Biochemist: The target is a uracil-DNA glycosylase-like domain-containing protein, or one domain of it: MRRIARVLVLGSMPGSASLHAHAYYAHPRNRFWPVMQQLLGIDADAPYDARLQQLAERGVGLWDVIGECARRGSLDAAIVPGSIVVNPLPERLATLPQLRLVVCNGSAAAQAWRRHVQPALSPPLTRLPVQAVPSTSPANAAWSLPRLCAAWQPVRDALR

The starting minibinder has 63 residues: MKIGEYLNFFSFGFWLLTVFVLDEKNGIEKIFSKSFDVTEKTTPEEIEKKRKEVQKELLKKIK

Here is the predicted structure of the unmutated complex.
């Protein structure tokens, strides 16, 4: 196995559709996979395992900031305050020597990163670029697929 | 109350086991996840053993 991720994409936590489907960004209207298709040539119609393999081959990893929580429904705003336990991201990031960029998919992920992850980082991880991008969630209705692809360009740029 | 679980392979050599609980009375989902490392040398039998260990750990959090 190789730890060759160059870009790590973080959500805040899995949505209900993803839990039930056992797959990241599984909601049929989530634009994550269409964005990855446009930027990186991922076959968004392929089976989930094949889509993950294609991301890995291009140096993209997926995870979330929050590893444990309670919530009412699937929206980040429904998370019960005080129930959050974050994933051990400082430890995992230390195992990714080729990592060039962390991308936070949406403002909830970005806020969770700033509040819970950034204070726990040590050099050289404190110099790692981190960028918030507009959420691919169908709830983010103002952002069309072309606008999302434009805003997500840092992923493609970091993989060059 | 329903308890579900699933196992995801992440592209960089680890698996994530997620256990979730649906509290139908309150419409609350409780989500617990933990990752564990897998290498090119890790057999399917070793993966299943680790999955069961992590599953047991996460299920203890459900009361």
């Amino acid at each position: 196995m190789r730890r060759i991720a160059r870009v790590l994409v973080l959500g805040s936590m899995p949505g209900s559709a993803s839990l039930h489907a056992h797959a990241y960004y599984a909601h049929p209207r989530n634009r994550f996979w269409p964005v990855m298709q446009q930027l990186l040539g991922i076959d968004a119609d392929a089976p989930y395992d094949a889509r993950l393999q294609q991301l890995a081959e291009r140096g993209v990893g997926l995870w979330d900031v929050i590893g444990e929580c309670a919530r009412r429904g699937s929206l980040d705003a429904a998370i019960v305050p005080g129930s959050i336990v974050v994933n051990p991201l400082p430890e995992r990031l230390a195992t990714l020597p080729q990592l060039r960029l962390v991308v936070c998919n949406g403002s909830a992920a970005a806020q969770a990163w700033r509040r819970h992850v950034q204070p726990a980082l040590s050099p050289p991880l404190t110099r790692l670029p981190v960028q918030a991008v507009p959420s691919t969630s169908p709830a983010n209705a103002a952002w069309s697929l072309p606008r999302l692809c434009a805003a997500w360009q840092p992923v493609r740029d970091a993989l060059r | 109350m329903k308890i579900g679980e699933y196992l995801n392979f992440f592209s960089f050599g680890f698996w994530l086991l997620t256990v979730f609980v649906l509290d139908e009375k309150n419409g609350i989902e409780k989500i617990f996840s933990k990752s564990f490392d897998v290498t090119e040398k890790t057999t399917p039998e070793e993966i299943e053993k680790k999955r069961k260990e992590v599953q047991k750990e996460l299920l203890k959090k459900i009361k």

Where do they meet?

Structural biologist: The binder's third strand pairs with the target backbone along Gly67 to Arg71. Its first two strands and the loop between them cover target Leu19, His22, Tyr24 and Trp63. Every structure and binding outcome here is computed, not measured.

Biochemist: What does p.Phe9Tyr + p.Asn26Gly + p.Ile31Phe do? Binder Phe9 and Asn26 graze the target, while Ile31 meets target Met13 and Leu19.

Structural biologist: Predicted binding is unchanged. Phe31 spreads toward target Pro14 and keeps the backbone bond to Cys69, but binder Glu29 loses its salt bridge to target Arg71. Gains and losses may cancel.

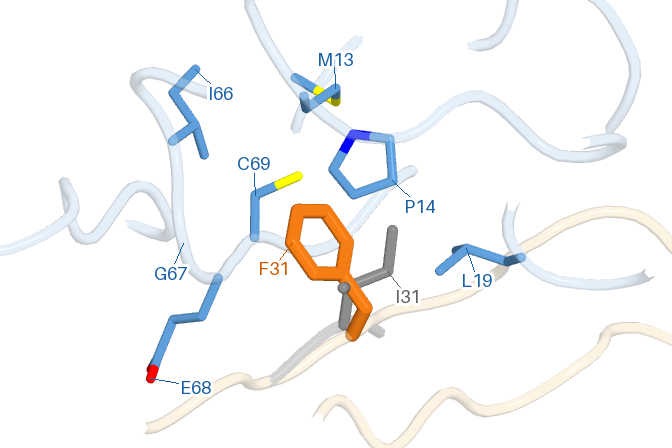
Binder p.Ile31Phe near target Met13, Pro14 and Cys69, with the old side chain gray, the new orange and target residues blue. Throughout, dashed lines are the polar contacts of just the one model drawn; the text follows the consensus of the predictions, so the two can differ.

Biochemist: And p.Phe10Ile? That loop ring rests against target Tyr24, Leu62 and Trp63.

Structural biologist: It is predicted to be harmless. Isoleucine reaches only Tyr24, so the ring's other contacts seem dispensable.

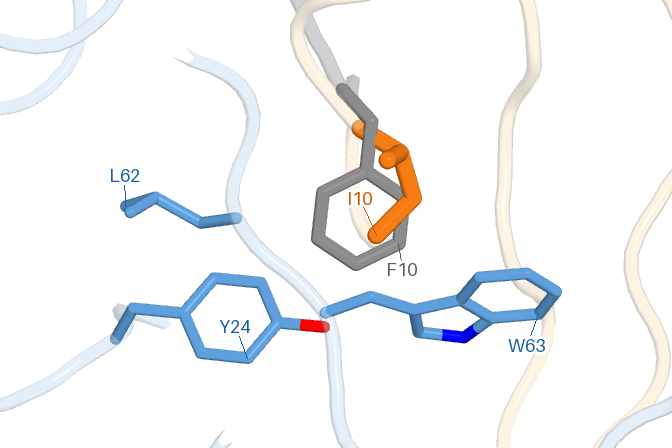
Binder p.Phe10Ile with target Tyr24, Leu62 and Trp63.

Biochemist: What about p.Tyr6Asp + p.Lys30Leu + p.Val38Met? Tyr6 covers target Leu19 and His22; the others make glancing contact.

Structural biologist: It ranks about level. Asp6 hydrogen-bonds to His22 and Leu30 meets target Ala70, perhaps offsetting the lost ring.

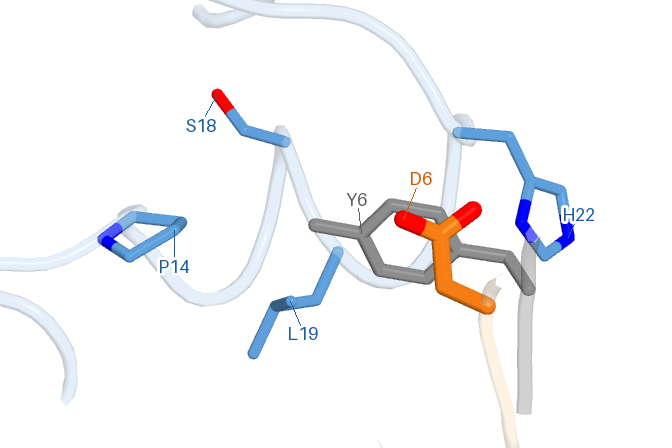
Binder p.Tyr6Asp with target Leu19 and His22.

Biochemist: How does p.Phe20Leu fare? Phe20, on the second strand, leans on target Leu19.

Structural biologist: Predicted affinity holds steady. Leucine makes no lasting contact, suggesting that this ring contributes little.

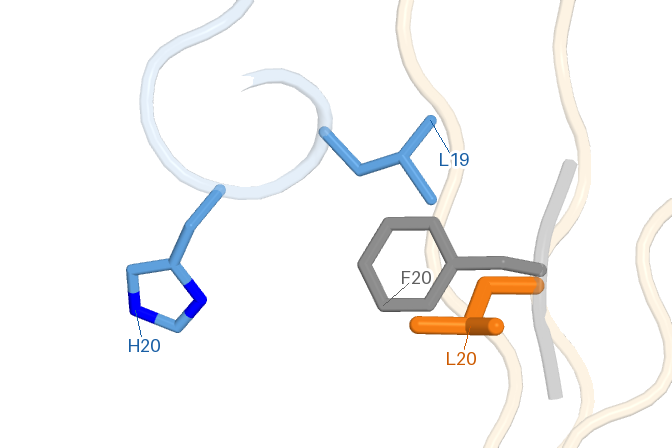
Binder p.Phe20Leu with target Leu19 and His20.

Biochemist: Take p.Ser11Asn + p.Phe12Ile + p.Phe20Trp. In the loop, Ser11 touches target Ala56 and bonds to Val60's backbone, and Phe12 lies against target Gly61. Phe20 still meets Leu19.

Structural biologist: This ranks far better and becomes the working design. Asn11 bonds to target Ala5's backbone, Ile12 only brushes the target, and Trp20 stays on Leu19. The loop may settle more comfortably, but the contacts don't explain so large a gain or single out one substitution.

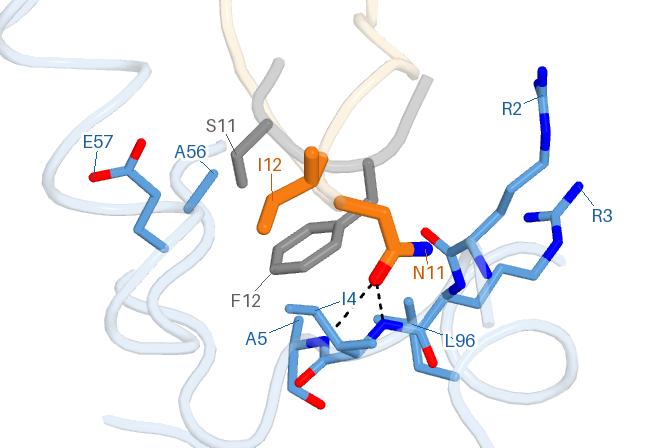
Binder p.Ser11Asn + p.Phe12Ile near target Ala5 and Ala56, with the old binder overlaid on the new pose.

Biochemist: From there, p.Lys2Ile + p.Asn8Gln + p.Phe10Arg? Lys2 hydrogen-bonds to target His20 and Asn8 to Tyr24, while Phe10 touches Trp63.

Structural biologist: Predicted binding is reduced. Ile2 loses its contact, Gln8 switches to target Tyr48, and Arg10 bonds to Tyr24. A charge may suit this aromatic patch poorly, though any of the three could be responsible.

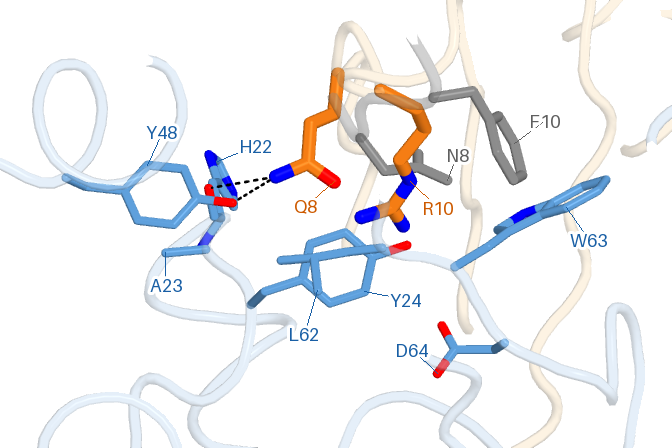
Binder p.Asn8Gln + p.Phe10Arg near target Tyr24, Tyr48 and Trp63, with the old binder overlaid on the new pose.

Biochemist: What of p.Phe9Leu + p.Asn11Trp + p.Glu29Asp? Phe9 pairs with target Leu62's backbone, Asn11 bonds to Ala5, and Glu29 holds Arg71 by backbone and salt bridge.

Structural biologist: It ranks far worse, and the binder cannot be placed reliably. Tryptophan might crowd the loop, or the shorter aspartate might miss Arg71, but both are guesses.

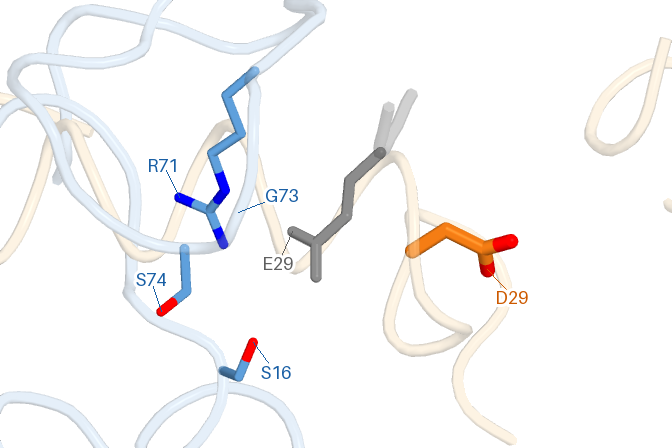
Binder p.Glu29Asp near target Arg71, with the variant overlaid on the earlier pose.

Biochemist: And p.Glu5Lys + p.Ile31Ala + p.Phe32Tyr? Glu5's backbone bonds to target His22, Ile31 touches Met13 and Arg71, and Phe32 lies along Glu68.

Structural biologist: Together they are predicted to be harmless, although the pose shifts. Lys5 loses contact, Tyr32 stays on Glu68, and Ala31 keeps only the backbone bond to target Cys69. Strand pairing may matter more there than bulk.

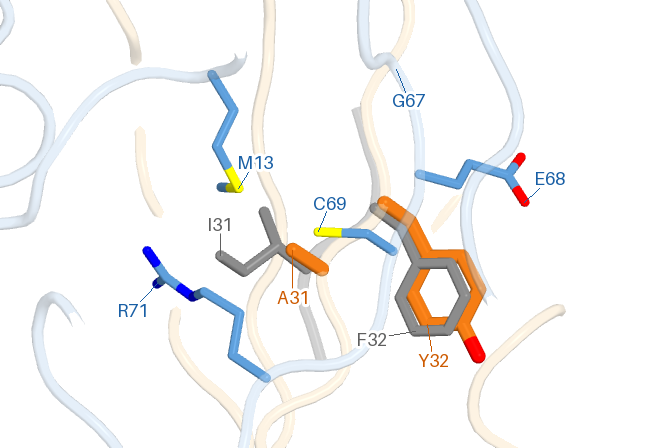
Binder p.Ile31Ala + p.Phe32Tyr with target Met13, Glu68 and Cys69.

Biochemist: How about p.Tyr6Leu + p.Asn11Glu + p.Ile31Leu? Tyr6 now spans target Pro14, Leu19, His22 and Tyr24 and bonds to Asp64. Asn11 and Ile31 sit as before.

Structural biologist: Predicted affinity is about the same. Leu6 covers much of that patch, Glu11 bonds to target Ile4's backbone, and Leu31 keeps Met13. Each plausibly does a similar job.

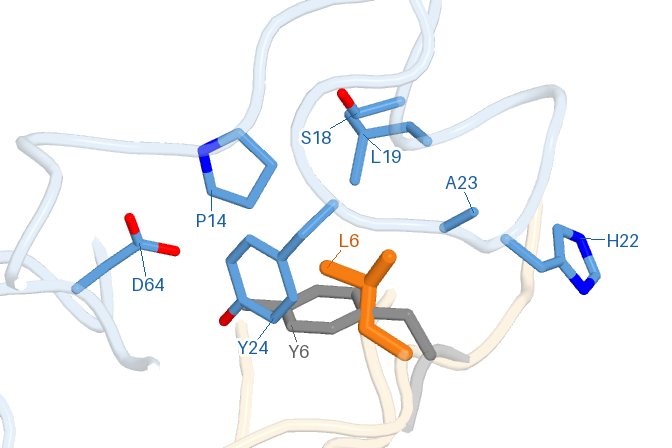
Binder p.Tyr6Leu with target Pro14, His22 and Tyr24.

Biochemist: Consider p.Tyr6Ser + p.Asn8Met + p.Ile28Glu. Tyr6 fills that patch, Asn8 bonds to target Tyr24, and Ile28 touches target Arg72.

Structural biologist: The set is predicted to stabilize the complex and joins the working design. Ser6 bonds to target Leu19's backbone, Met8 stretches across Pro14, Leu19, His22 and Tyr24, and Glu28 forms a salt bridge with Arg72. Small serine probably leaves room for flexible methionine, though the credit cannot be divided.

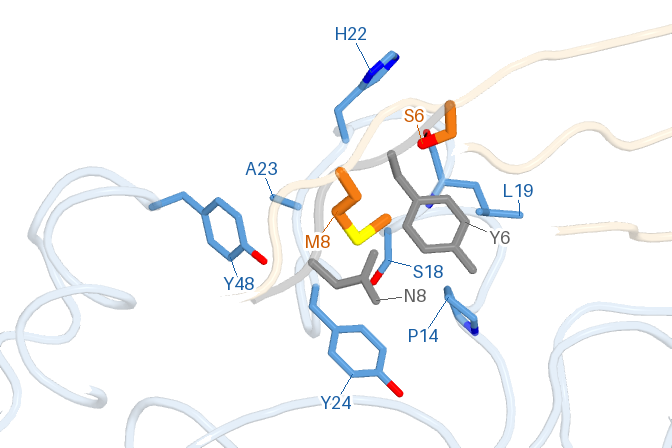
Binder p.Tyr6Ser + p.Asn8Met near target Pro14, Leu19 and Tyr24, with the old binder overlaid on the new pose.

Biochemist: What does p.Phe10Pro do? Here the ring contacts target Tyr24, Leu62 and Trp63.

Structural biologist: Predicted affinity is higher, so proline enters the working design. It trades those contacts for a backbone hydrogen bond with Leu62. Since isoleucine made no difference earlier, the benefit may come from proline restraining the loop.

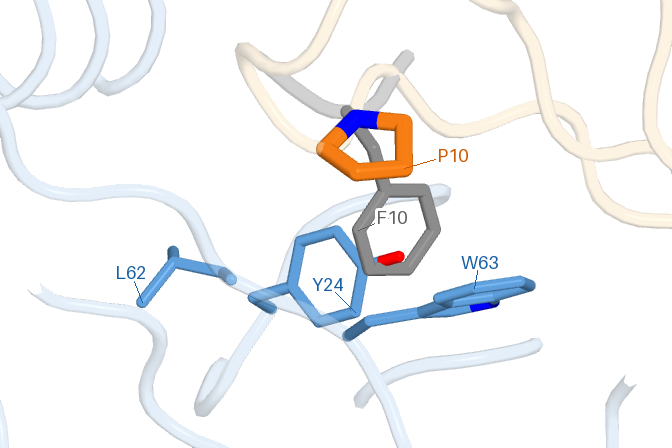
Binder p.Phe10Pro with target Tyr24, Leu62 and Trp63.

Biochemist: And p.Thr39Ser, at a loop residue with no persistent target contact?

Structural biologist: Predicted binding is unchanged. Serine also stays clear, so the missing methyl probably matters little.

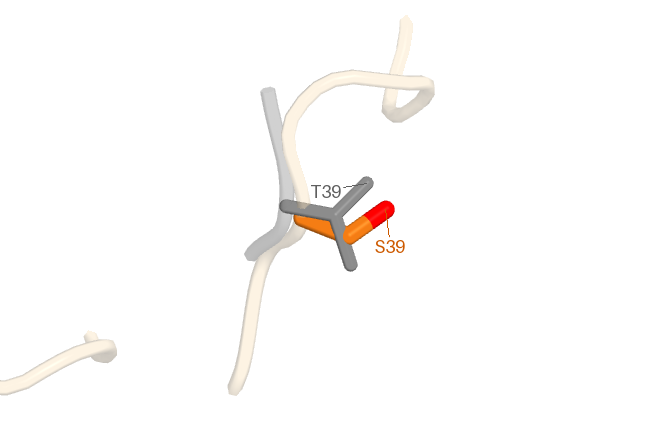
Binder p.Thr39Ser, with no target residue close enough to draw.

Biochemist: What about p.Ser6Leu? Ser6 touches target Leu19 and bonds to its backbone.

Structural biologist: It is predicted to destabilize the complex greatly. Leucine meets Leu19 and His22 but cannot make that bond, and binder Met8 loses target Pro14 and His22. Leucine was tolerated alongside Asn8, so it likely competes with Met8 for space.

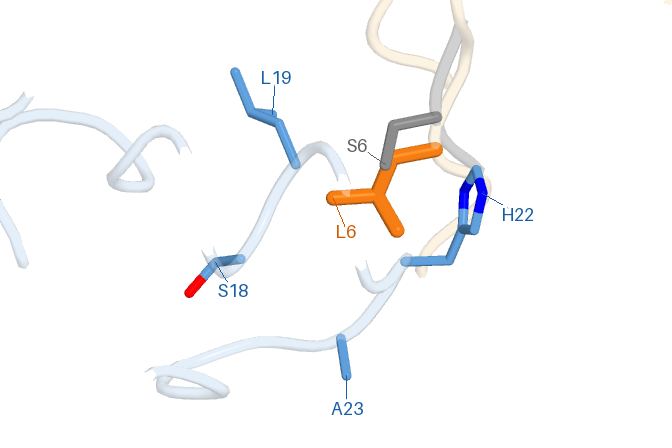
Binder p.Ser6Leu with target Leu19 and His22.

Biochemist: Take p.Phe14Leu + p.Ile31Thr + p.Glu40Val. Phe14 sits against target Trp63 and Arg92, Ile31 against Met13 and Arg71, and Glu40 bonds to Met1's backbone.

Structural biologist: This ranks far worse, with no trustworthy placement. Position 31 has accepted varied side chains, so I suspect the loss of Phe14's ring, but nothing isolates it.

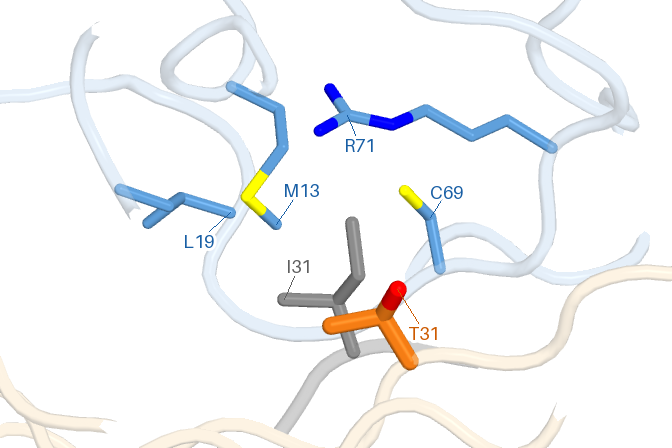
Binder p.Ile31Thr near target Met13 and Arg71, with the variant overlaid on the earlier pose.

Biochemist: And p.Phe9Lys + p.Lys30Arg + p.Thr39Ser? Phe9 skims target Tyr24 and Leu52, Lys30 skims Cys69 and Ala70, and Thr39 stays clear.

Structural biologist: The ranking hardly moves. Lys9 gains a salt bridge with target Asp49, perhaps worth little at the interface's edge, and the others make only faint contact.

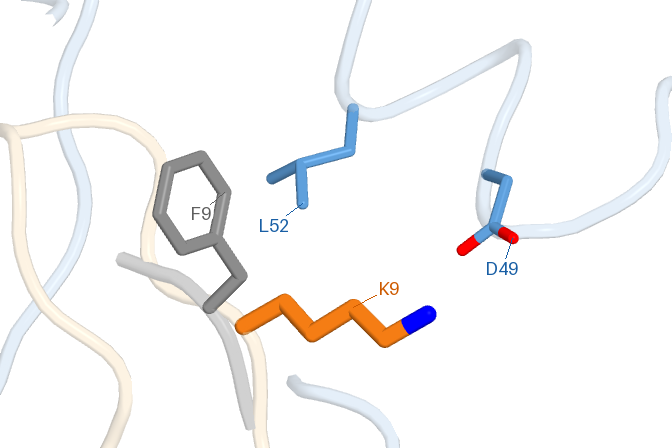
Binder p.Phe9Lys with target Asp49 and Leu52.

Biochemist: How does p.Ile12Met + p.Leu16Thr + p.Glu29Met fare? Ile12 now touches target Leu8 and Leu96, Leu16 grazes Tyr24 and Trp63, and Glu29 holds Arg71.

Structural biologist: Predicted affinity is lower. Met12 swaps Leu96 for Gly61, Thr16 bonds to Trp63, and Met29 keeps the backbone pairing without the salt bridge. That loss may contribute, though an earlier design lost the bridge without penalty.

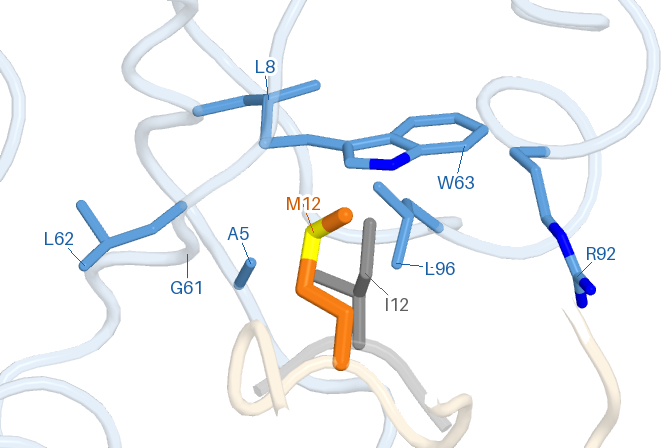
Binder p.Ile12Met with target Leu8, Gly61 and Leu96.

Biochemist: Which design is best overall?

Structural biologist: The working design carrying p.Tyr6Ser + p.Asn8Met + p.Phe10Pro + p.Ser11Asn + p.Phe12Ile + p.Phe20Trp + p.Ile28Glu. It ranks far better than the start, with a confidently predicted interface: MKIGESLMFPNIGFWLLTVWVLDEKNGEEKIFSKSFDVTEKTTPEEIEKKRKEVQKELLKKIK

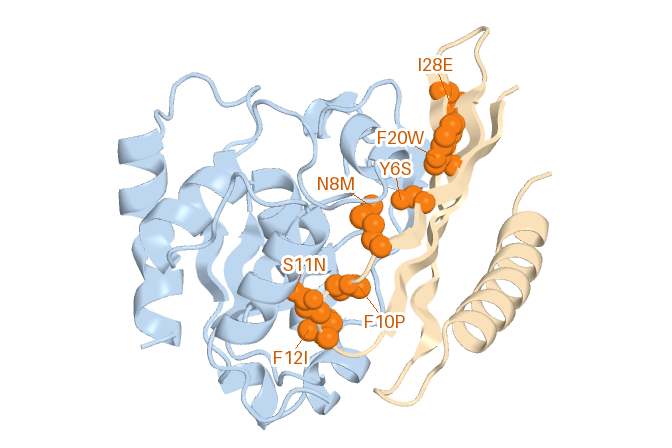
The final complex, with the target pale blue, the binder pale orange and side chains that differ from the start as orange spheres.

Biochemist: So what does this target want?

Structural biologist: The predictions favor backbone pairing from binder positions 29, 31 and 33 to target Arg71, Cys69 and Gly67, with latitude in the side chain at 31. They favor small, polar Ser6 beside hydrophobic Met8 over the target's Leu19 to Tyr24 patch, and a loop of Pro10, Asn11 and Ile12 near target Leu62.

Less certainly, they favor keeping binder Phe14 against target Trp63 and Arg92, Trp20 against Leu19, and acids at 28, 29 and 37 facing the target's arginines.

The clearest thing to avoid is leucine at 6 alongside Met8. Arg10, Trp11, Leu14 and replacements for Glu29 are suspect, but appear only in combinations. Extra contacts alone do not reliably improve predicted binding.